# Fitting a nanobody to a hydrophobic patch ringed with charge

How do you cover exposed hydrophobic side chains without stranding the charges around them? That is the problem at this site on a bacterial DUF3872 domain-containing protein, where phenylalanine, valine and proline lie among acidic and basic groups.

The target sequence: MKSKSTFIAFAILILFFGAQCQKEFTVPEELIGVWVTDDPKYVDHPFEIKKDTLIFEQGLGYFDFDVFPIVDLEKMDEDGNTLYIIHYLIRAGRKFEFSFYYTPTEGGVIRFKNQPEMKWTKKKS

The starting nanobody (VHH): EVQLVESGGGLVQAGESLRLSCAASGSKIPIDASGWYRQPPGKQREGVAAITDSGRIIYAESVKGRFAISKANAKNTVYLQMNSLRPEDTAVYYCKVGTRDEDYWGQGTQVTVSS

The two are predicted to dock like this:
Amino acid sequence: MKSKSTFIAFAILILFFGAQCQKEFTVPEELIGVWVTDDPKYVDHPFEIKKDTLIFEQGLGYFDFDVFPIVDLEKMDEDGNTLYIIHYLIRAGRKFEFSFYYTPTEGGVIRFKNQPEMKWTKKKS
Amino acid sequence: EVQLVESGGGLVQAGESLRLSCAASGSKIPIDASGWYRQPPGKQREGVAAITDSGRIIYAESVKGRFAISKANAKNTVYLQMNSLRPEDTAVYYCKVGTRDEDYWGQGTQVTVSS
Repeated sequence: MKSKSTFIAFAILILFFGAQCQKEFTVPEELIGVWVTDDPKYVDHPFEIKKDTLIFEQGLGYFDFDVFPIVDLEKMDEDGNTLYIIHYLIRAGRKFEFSFYYTPTEGGVIRFKNQPEMKWTKKKS
Repeated sequence: EVQLVESGGGLVQAGESLRLSCAASGSKIPIDASGWYRQPPGKQREGVAAITDSGRIIYAESVKGRFAISKANAKNTVYLQMNSLRPEDTAVYYCKVGTRDEDYWGQGTQVTVSS
């Protein structure tokens, strides 16, 4: 009884094999750390970039550190500025982007693409 | 599979102290954040304290100065030292542990503070 079930089994194997292929990326060491700002609205809301995770602090009256897996990273030049885009997942599996400019002076400066006036610097250890 | 074992709850009088422990086992990847939440009788669950693997800490305003969160990385254990307990601190206390992949919740431990 050679049937469509055998074909489905082979298709499932191909899908599992393809789903196990992972993108190769490395979070640059210059980005790794805890990032802080002097802006009064965000002074108590640092974020952290690790080799494979982002950690944000929730704001809306909840104490929680949101831990998000990083699934891709892009680096581009934009008019002489370095732009990073970090792709991450929330627990529902939805993909989001975190986009920022990076300047290597003074141990590194991050400025969010959507709020470039706000300066983020790496917390000293 | 991460498993959480909570301990240290009980019945105490106002002004006394308790120390809660939450031991995580079975994680093959780092624990990035840990915390304590509580659910008072008839109320919604609320955050109490949280700590990251890098040592960043936050507290609920109502417990600041009375409670202290800490961790022992070698044991994958997070602690909540609760001093100067009040009847308002009566609640089921839950441990929460987060990895890059998933959040895990303990089953909860009862803390009852009598006046």

All structures and binding outcomes here are computed predictions, with no experiments behind them. Numbering is sequential along each chain and follows no antibody scheme.

At the start, binder A33 and much of CDR2 surround target F65. Around them, binder D32 and D53 pair with target K50, binder R56 with target E48, binder K96 with target D64, and binder D103 with target R91. Each round mutates the current lead, meaning the best binder so far.

## Round 1: A33F+S54T

In CDR1, A33 rests against target F65, while S54 in CDR2 hydrogen-bonds to target E48. What follows from changing both is a predicted impairment of binding, so the starting design stays.

F33 reaches target V67 as well and T54 keeps the hydrogen bond, but binder Y37, in the framework, loses its bond to the target F63 backbone. The bulky new ring may shift how the binder sits.

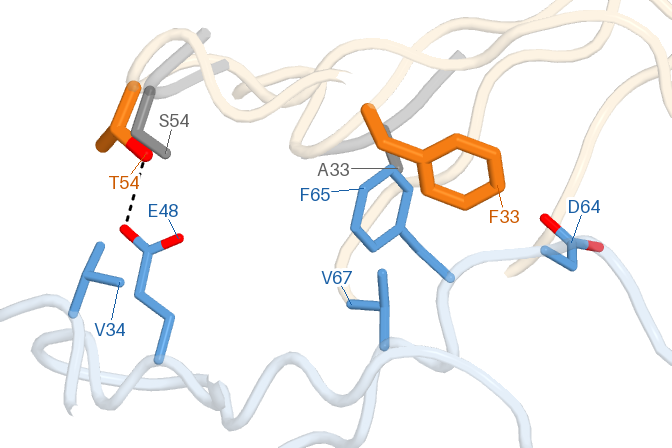
A33F+S54T near target E48, F65 and V67, with old side chains gray, new ones orange and target residues blue. Each close-up shows one of several predicted models, with close polar atoms joined by dashes; a bond that most other predictions lack is treated as absent in the text.

## Round 2: D32E+D101Y

D32 in CDR1 pairs with target K50 and touches target V67, while D101 in CDR3 only grazes target R91. In this variant, the binder's predicted hold is stronger, and it becomes the current lead.

E32 keeps the salt bridge and adds a hydrogen bond to target T53, despite approaching the like charge of target D52. Y101 lies against target P69 and bonds through its backbone to target R91. Longer reach and aromatic packing against proline could both help, and their effects cannot be separated here.

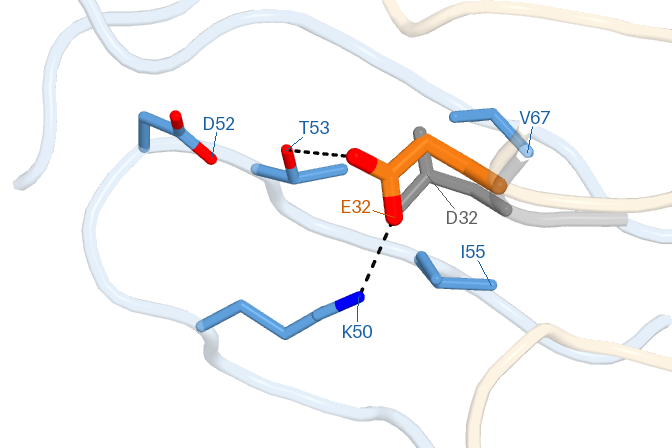
D32E beside target K50, D52, T53 and V67.

## Round 3: T52G+R100P

T52 in CDR2 touches target F65. R100 in CDR3 lies along target D52, T53 and P69, forming a salt bridge to the aspartate and a backbone hydrogen bond to target R91. The variant is predicted to be a worse binder than the current lead.

The nanobody adopts a different pose, with P100 against target Y42, F56 and W120 and G52 making little contact. Losing the arginine while changing the flexibility of both loops probably undermines the original fit.

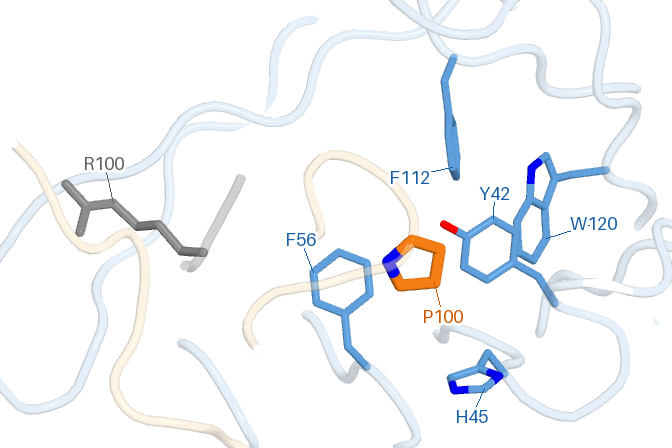
R100P near target Y42, F56 and W120, with the old binder laid onto the new pose.

## Round 4: E32D+R56K

Binder E32 engages target K50, T53 and V67. R56 in CDR2 stretches over target V34, P46 and F65 and now pairs with target E57. The modeled complex suggests that these mutations greatly loosen binding.

D32 no longer reaches target T53, and K56 loses target F65 and E57. Both charges are preserved, so side-chain length and shape seem to matter.

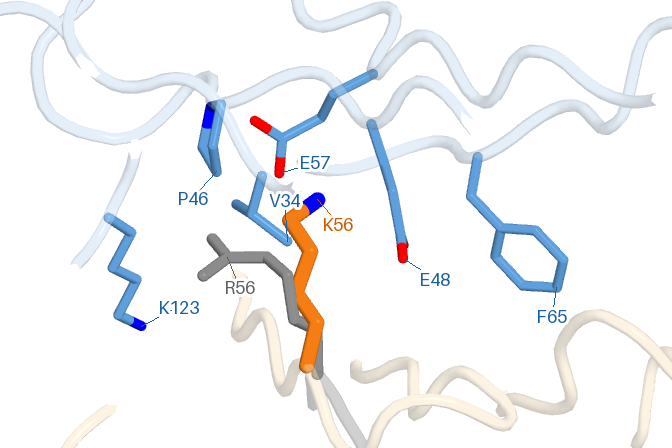
R56K among target V34, P46, E57 and F65.

## Round 5: Y101F+D103E

In CDR3, Y101 covers target P69, and both its backbone and the D103 side chain engage target R91. Of the current lead and this variant, the better predicted binder is the lead.

The proline contact and salt bridge survive, but binder residues 99 to 101 lose their backbone hydrogen bonds to target R91. Possibly the longer glutamate holds that arginine away from the loop.

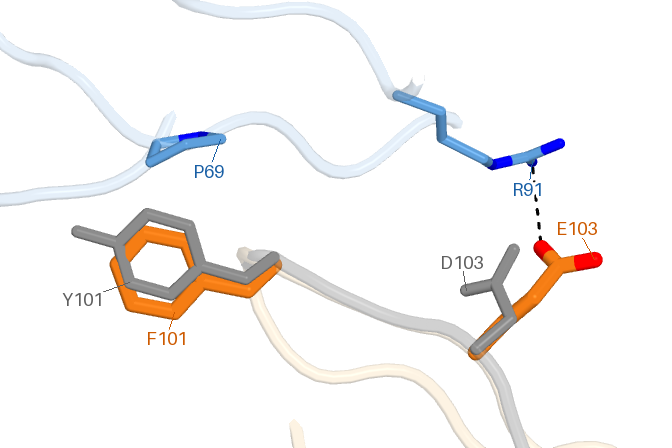
Y101F+D103E beside target P69 and R91.

## Round 6: Y101G+D103G

The same binder residues, which contact target P69 and R91, now become glycines. After this change, the binder is expected to show a large loss in affinity.

No reliable complex emerges, so there are no new contacts to read. Removing the ring and the acid while making CDR3 floppier is a plausible cause.

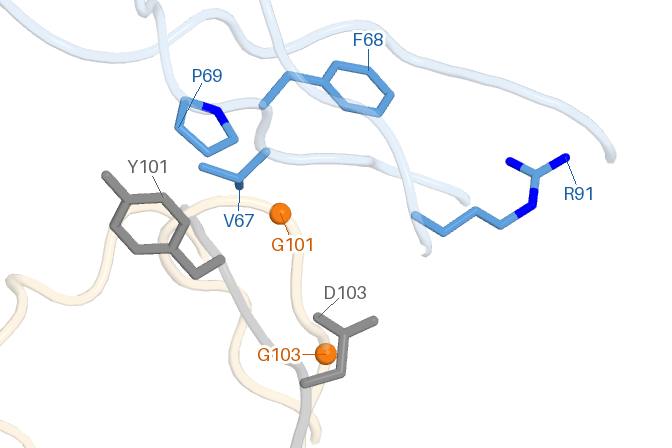
Y101G+D103G near target V67, P69 and R91.

## Round 7: A50I+Y59F

In CDR2, A50 sits against target F63 and F65, while Y59 just brushes the former. The computed result of changing the pair is impaired binding.

I50 adds contact with target D64, and F59 stays peripheral. However, binder T52 leaves target F65 and binder R56 leaves target V34, suggesting that extra bulk at position 50 displaces its neighbors.

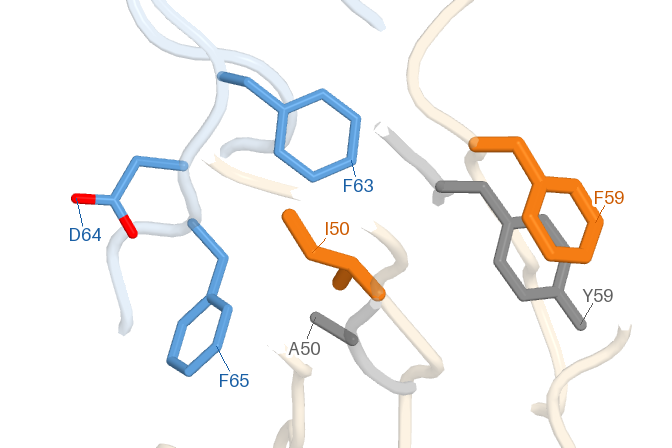
A50I+Y59F beside target F63, D64 and F65.

## Round 8: E32F+D103E

Binder E32 pairs with target K50 and bonds to target T53, while binder D103 pairs with target R91. The variant's modeled hold on the target is weaker.

F32 spreads over target K50, T53, I55 and V67, but cannot replace the polar bonds. E103 touches target R91 without a salt bridge, and binder T99 and R100 lose their backbone bonds to it. That echoes round 5 and casts suspicion on D103E, though either mutation may contribute.

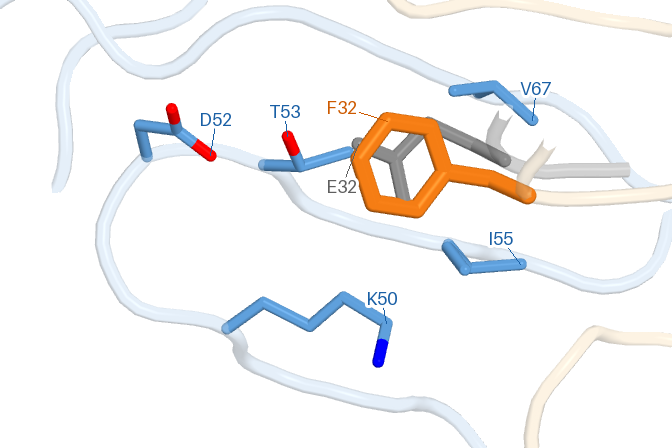
E32F among target K50, T53, I55 and V67.

## Round 9: D53S+I58F

In CDR2, D53 forms a salt bridge with target K50, and I58 nestles against target F63, D64 and F65. This variant is predicted to be a far worse binder than the current lead.

Its placement on the target is too uncertain to interpret. Crowding by the new ring and loss of the salt bridge are both candidate explanations.

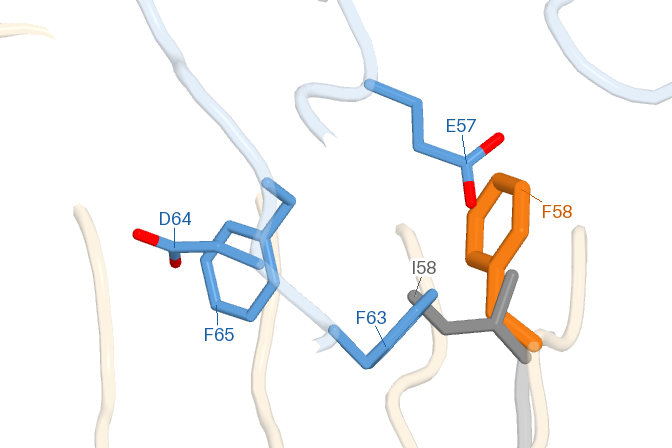
I58F near target E57, F63, D64 and F65.

## Round 10: A50Q+R56E

Binder A50 and R56 both touch target F65, and the arginine also pairs with target E57. Modeling suggests that the mutations sharply loosen binding.

The binder finds no dependable position. Glutamine may be too large and polar for the phenylalanine patch, and E56 would bring negative charge toward target E48 and E57.

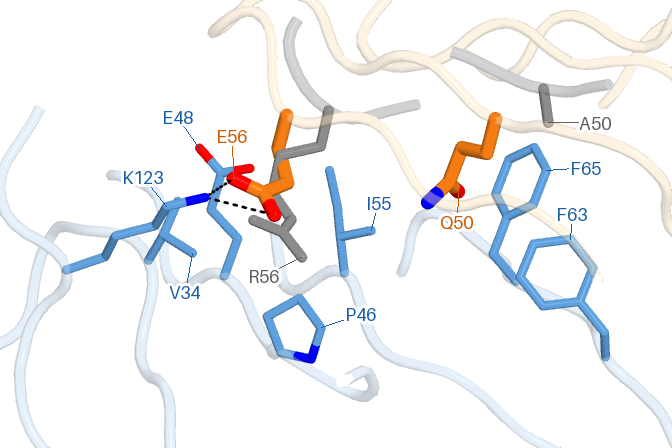
A50Q+R56E near target V34, E48, F63 and F65.

## Round 11: Y59I+R100I

Binder Y59 hardly meets target F63, whereas binder R100 pairs with target D52 and lies across target T53 and P69. Between lead and variant, the prediction favors the lead by a wide margin.

I59 remains marginal. I100 loses target D52, and binder Y101 comes off target P69. The arginine replacement looks the likelier cause, since isoleucine offers neither its reach nor its charge.

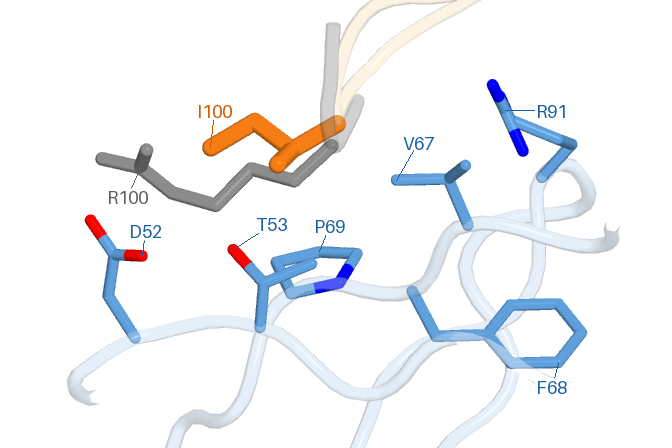
R100I beside target D52, T53 and P69.

## Round 12: R100K+Y101N

Binder R100 and Y101 share target P69 and R91, with the arginine also bridging to target D52. After both are replaced, the binder is expected to lose much of its affinity.

K100 reproduces the arginine's contacts, but N101 gives up target P69 and only skims target R91. This points toward the missing ring, and a new salt bridge from binder K64 to target D44 does not appear to compensate.

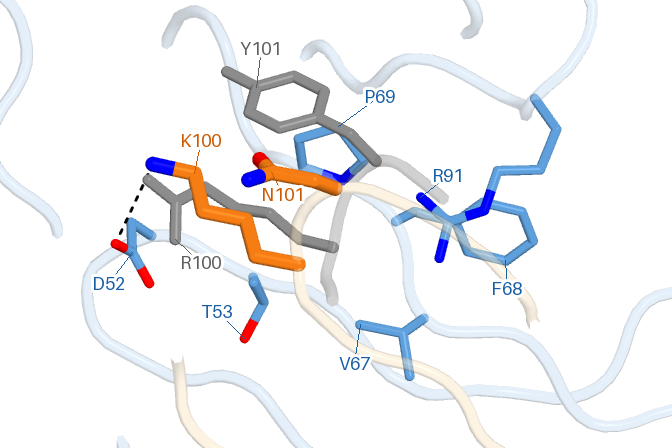
R100K+Y101N near target D52, P69 and R91.

## Round 13: R56N+R100H

These binder arginines pair with target E57 and D52, respectively. Changing them together impairs predicted binding.

Both salt bridges vanish. N56 touches only target V34, while H100 keeps the old packing and backbone bond. New hydrogen bonds from binder Y37, G47 and T52 may explain why the loss is not larger.

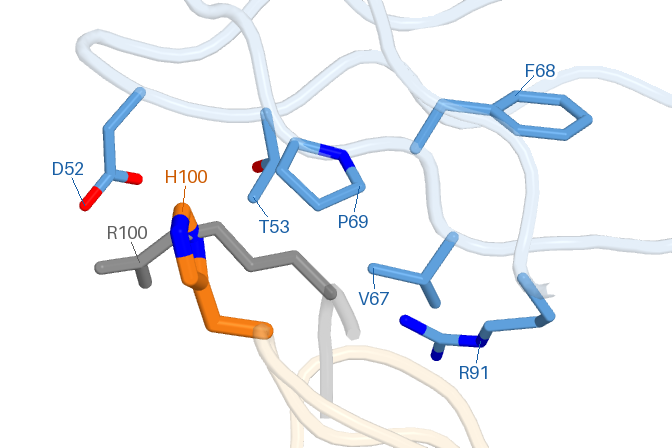
R100H beside target D52, T53, P69 and R91.

## Round 14: K96H+R100L

In CDR3, K96 pairs with target D64, and R100 with target D52. The variant's computed hold is much weaker.

No trustworthy arrangement of the complex is found. Leucine is neutral and histidine mostly so, which would probably leave both target acids without a countercharge.

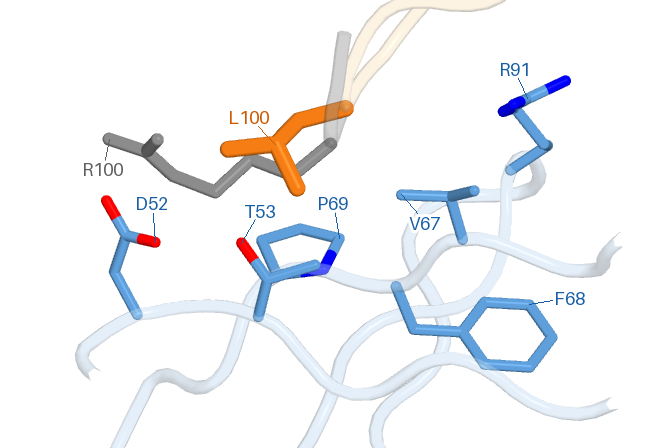
R100L near target D52, T53 and P69.

## Round 15: R56Y+R100D

Binder R56 covers target V34, P46 and F65 while pairing with target E57, and binder R100 pairs with target D52. The variant is predicted to bind far worse than the current lead.

Y56 preserves the nonpolar contacts but loses the salt bridge. D100 hydrogen-bonds to target T53, yet puts an acid beside target D52. Repulsion likely compounds the lost charge pairs.

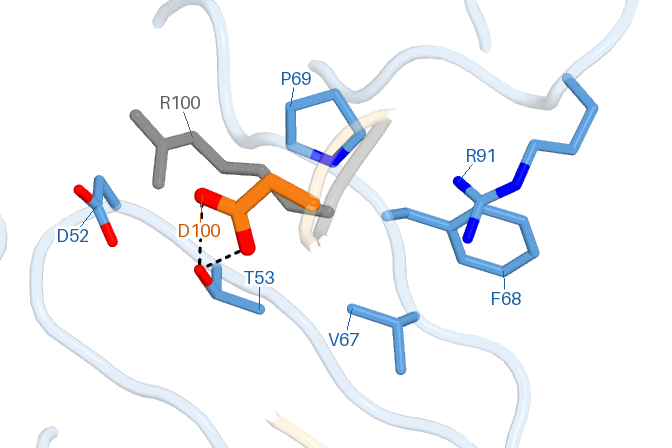
R100D beside target D52, T53, P69 and R91.

## Round 16: D53S+G98A

Binder D53 pairs with target K50, while G98 in CDR3 has no consistent target contact. The modeled complex suggests that these mutations tighten binding, and both are carried into the current lead.

S53 hydrogen-bonds to target K50, which keeps its salt bridge with binder E32. A98 lightly touches target V67 and R91, and binder Y37 settles against target D64. These modest changes do not clearly explain the gain, although alanine may stiffen CDR3 and serine may fit more easily near target E48. Since D53S is tolerated here, I58F becomes the likelier problem in round 9.

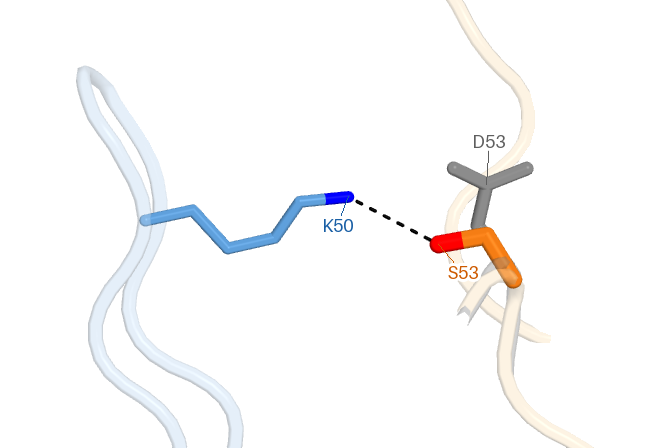
D53S beside target K50.

## Round 17: R56D+R100W

In the current lead, R56 touches target V34 and F65 and pairs with target E57, close to the like charge of target K123. Binder R100 still bridges to target D52. Of the two designs, the lead is by far the better predicted binder.

D56 gains a salt bridge to target K123, but faces target E57 and leaves target F65. W100 bonds to target T53 without balancing target D52, and binder Y37 loses target D64. The new polar contacts apparently cannot repay those losses.

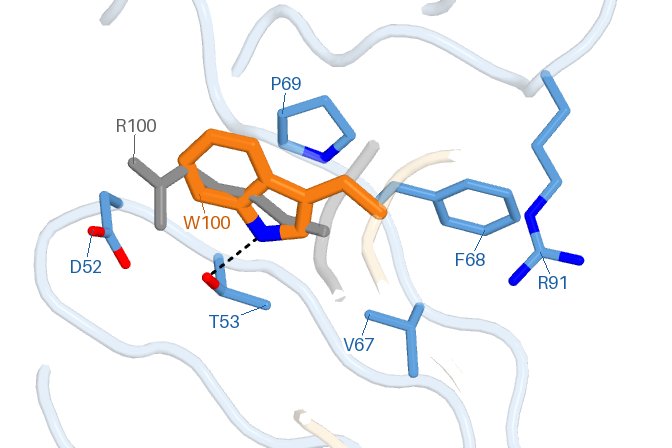
R100W among target D52, T53, P69 and R91.

## What this target wants from a binder

The best design is the round 16 lead, D32E+D53S+G98A+D101Y, which is predicted to bind far better than the start and gives a confidently modeled interface.

Its sequence: EVQLVESGGGLVQAGESLRLSCAASGSKIPIEASGWYRQPPGKQREGVAAITSSGRIIYAESVKGRFAISKANAKNTVYLQMNSLRPEDTAVYYCKVATRYEDYWGQGTQVTVSS

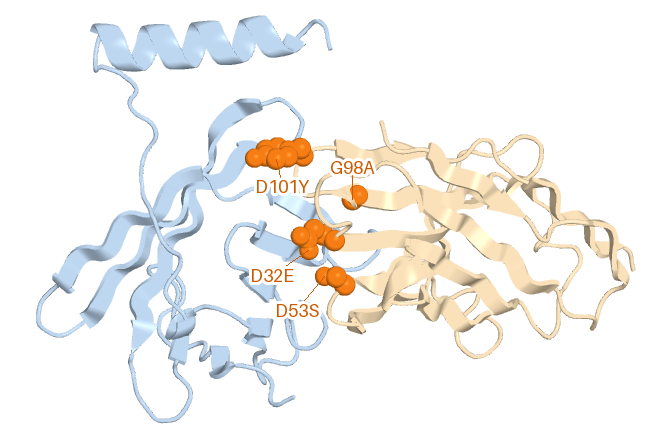
The final complex, with the target pale blue, the binder pale orange and side chains that differ from the start as orange spheres.

Because mutations come in pairs, preferences at single positions are inferences. Over target F63 and F65, the predictions favor compact binder residues: A33, A50, T52 and I58, flanked by Y37. Variants with more bulk at 33, 50 or 58 all fare worse.

Around that patch, they favor complementary charges with suitable reach: binder E32 for target K50, binder K96 for target D64, and binder D103 for target R91. Binder R56 and R100 combine packing with salt bridges to target E57 and D52, and every variant replacing either falls behind. A neutral serine at binder position 53 is favored alongside alanine at 98.

In CDR3, the predictions favor tyrosine at 101 against target P69 and a backbone placed to hydrogen-bond with target R91. They argue against acids at binder positions 56 and 100, a longer acid at 103, and giving up a charge pair merely to add hydrophobic surface.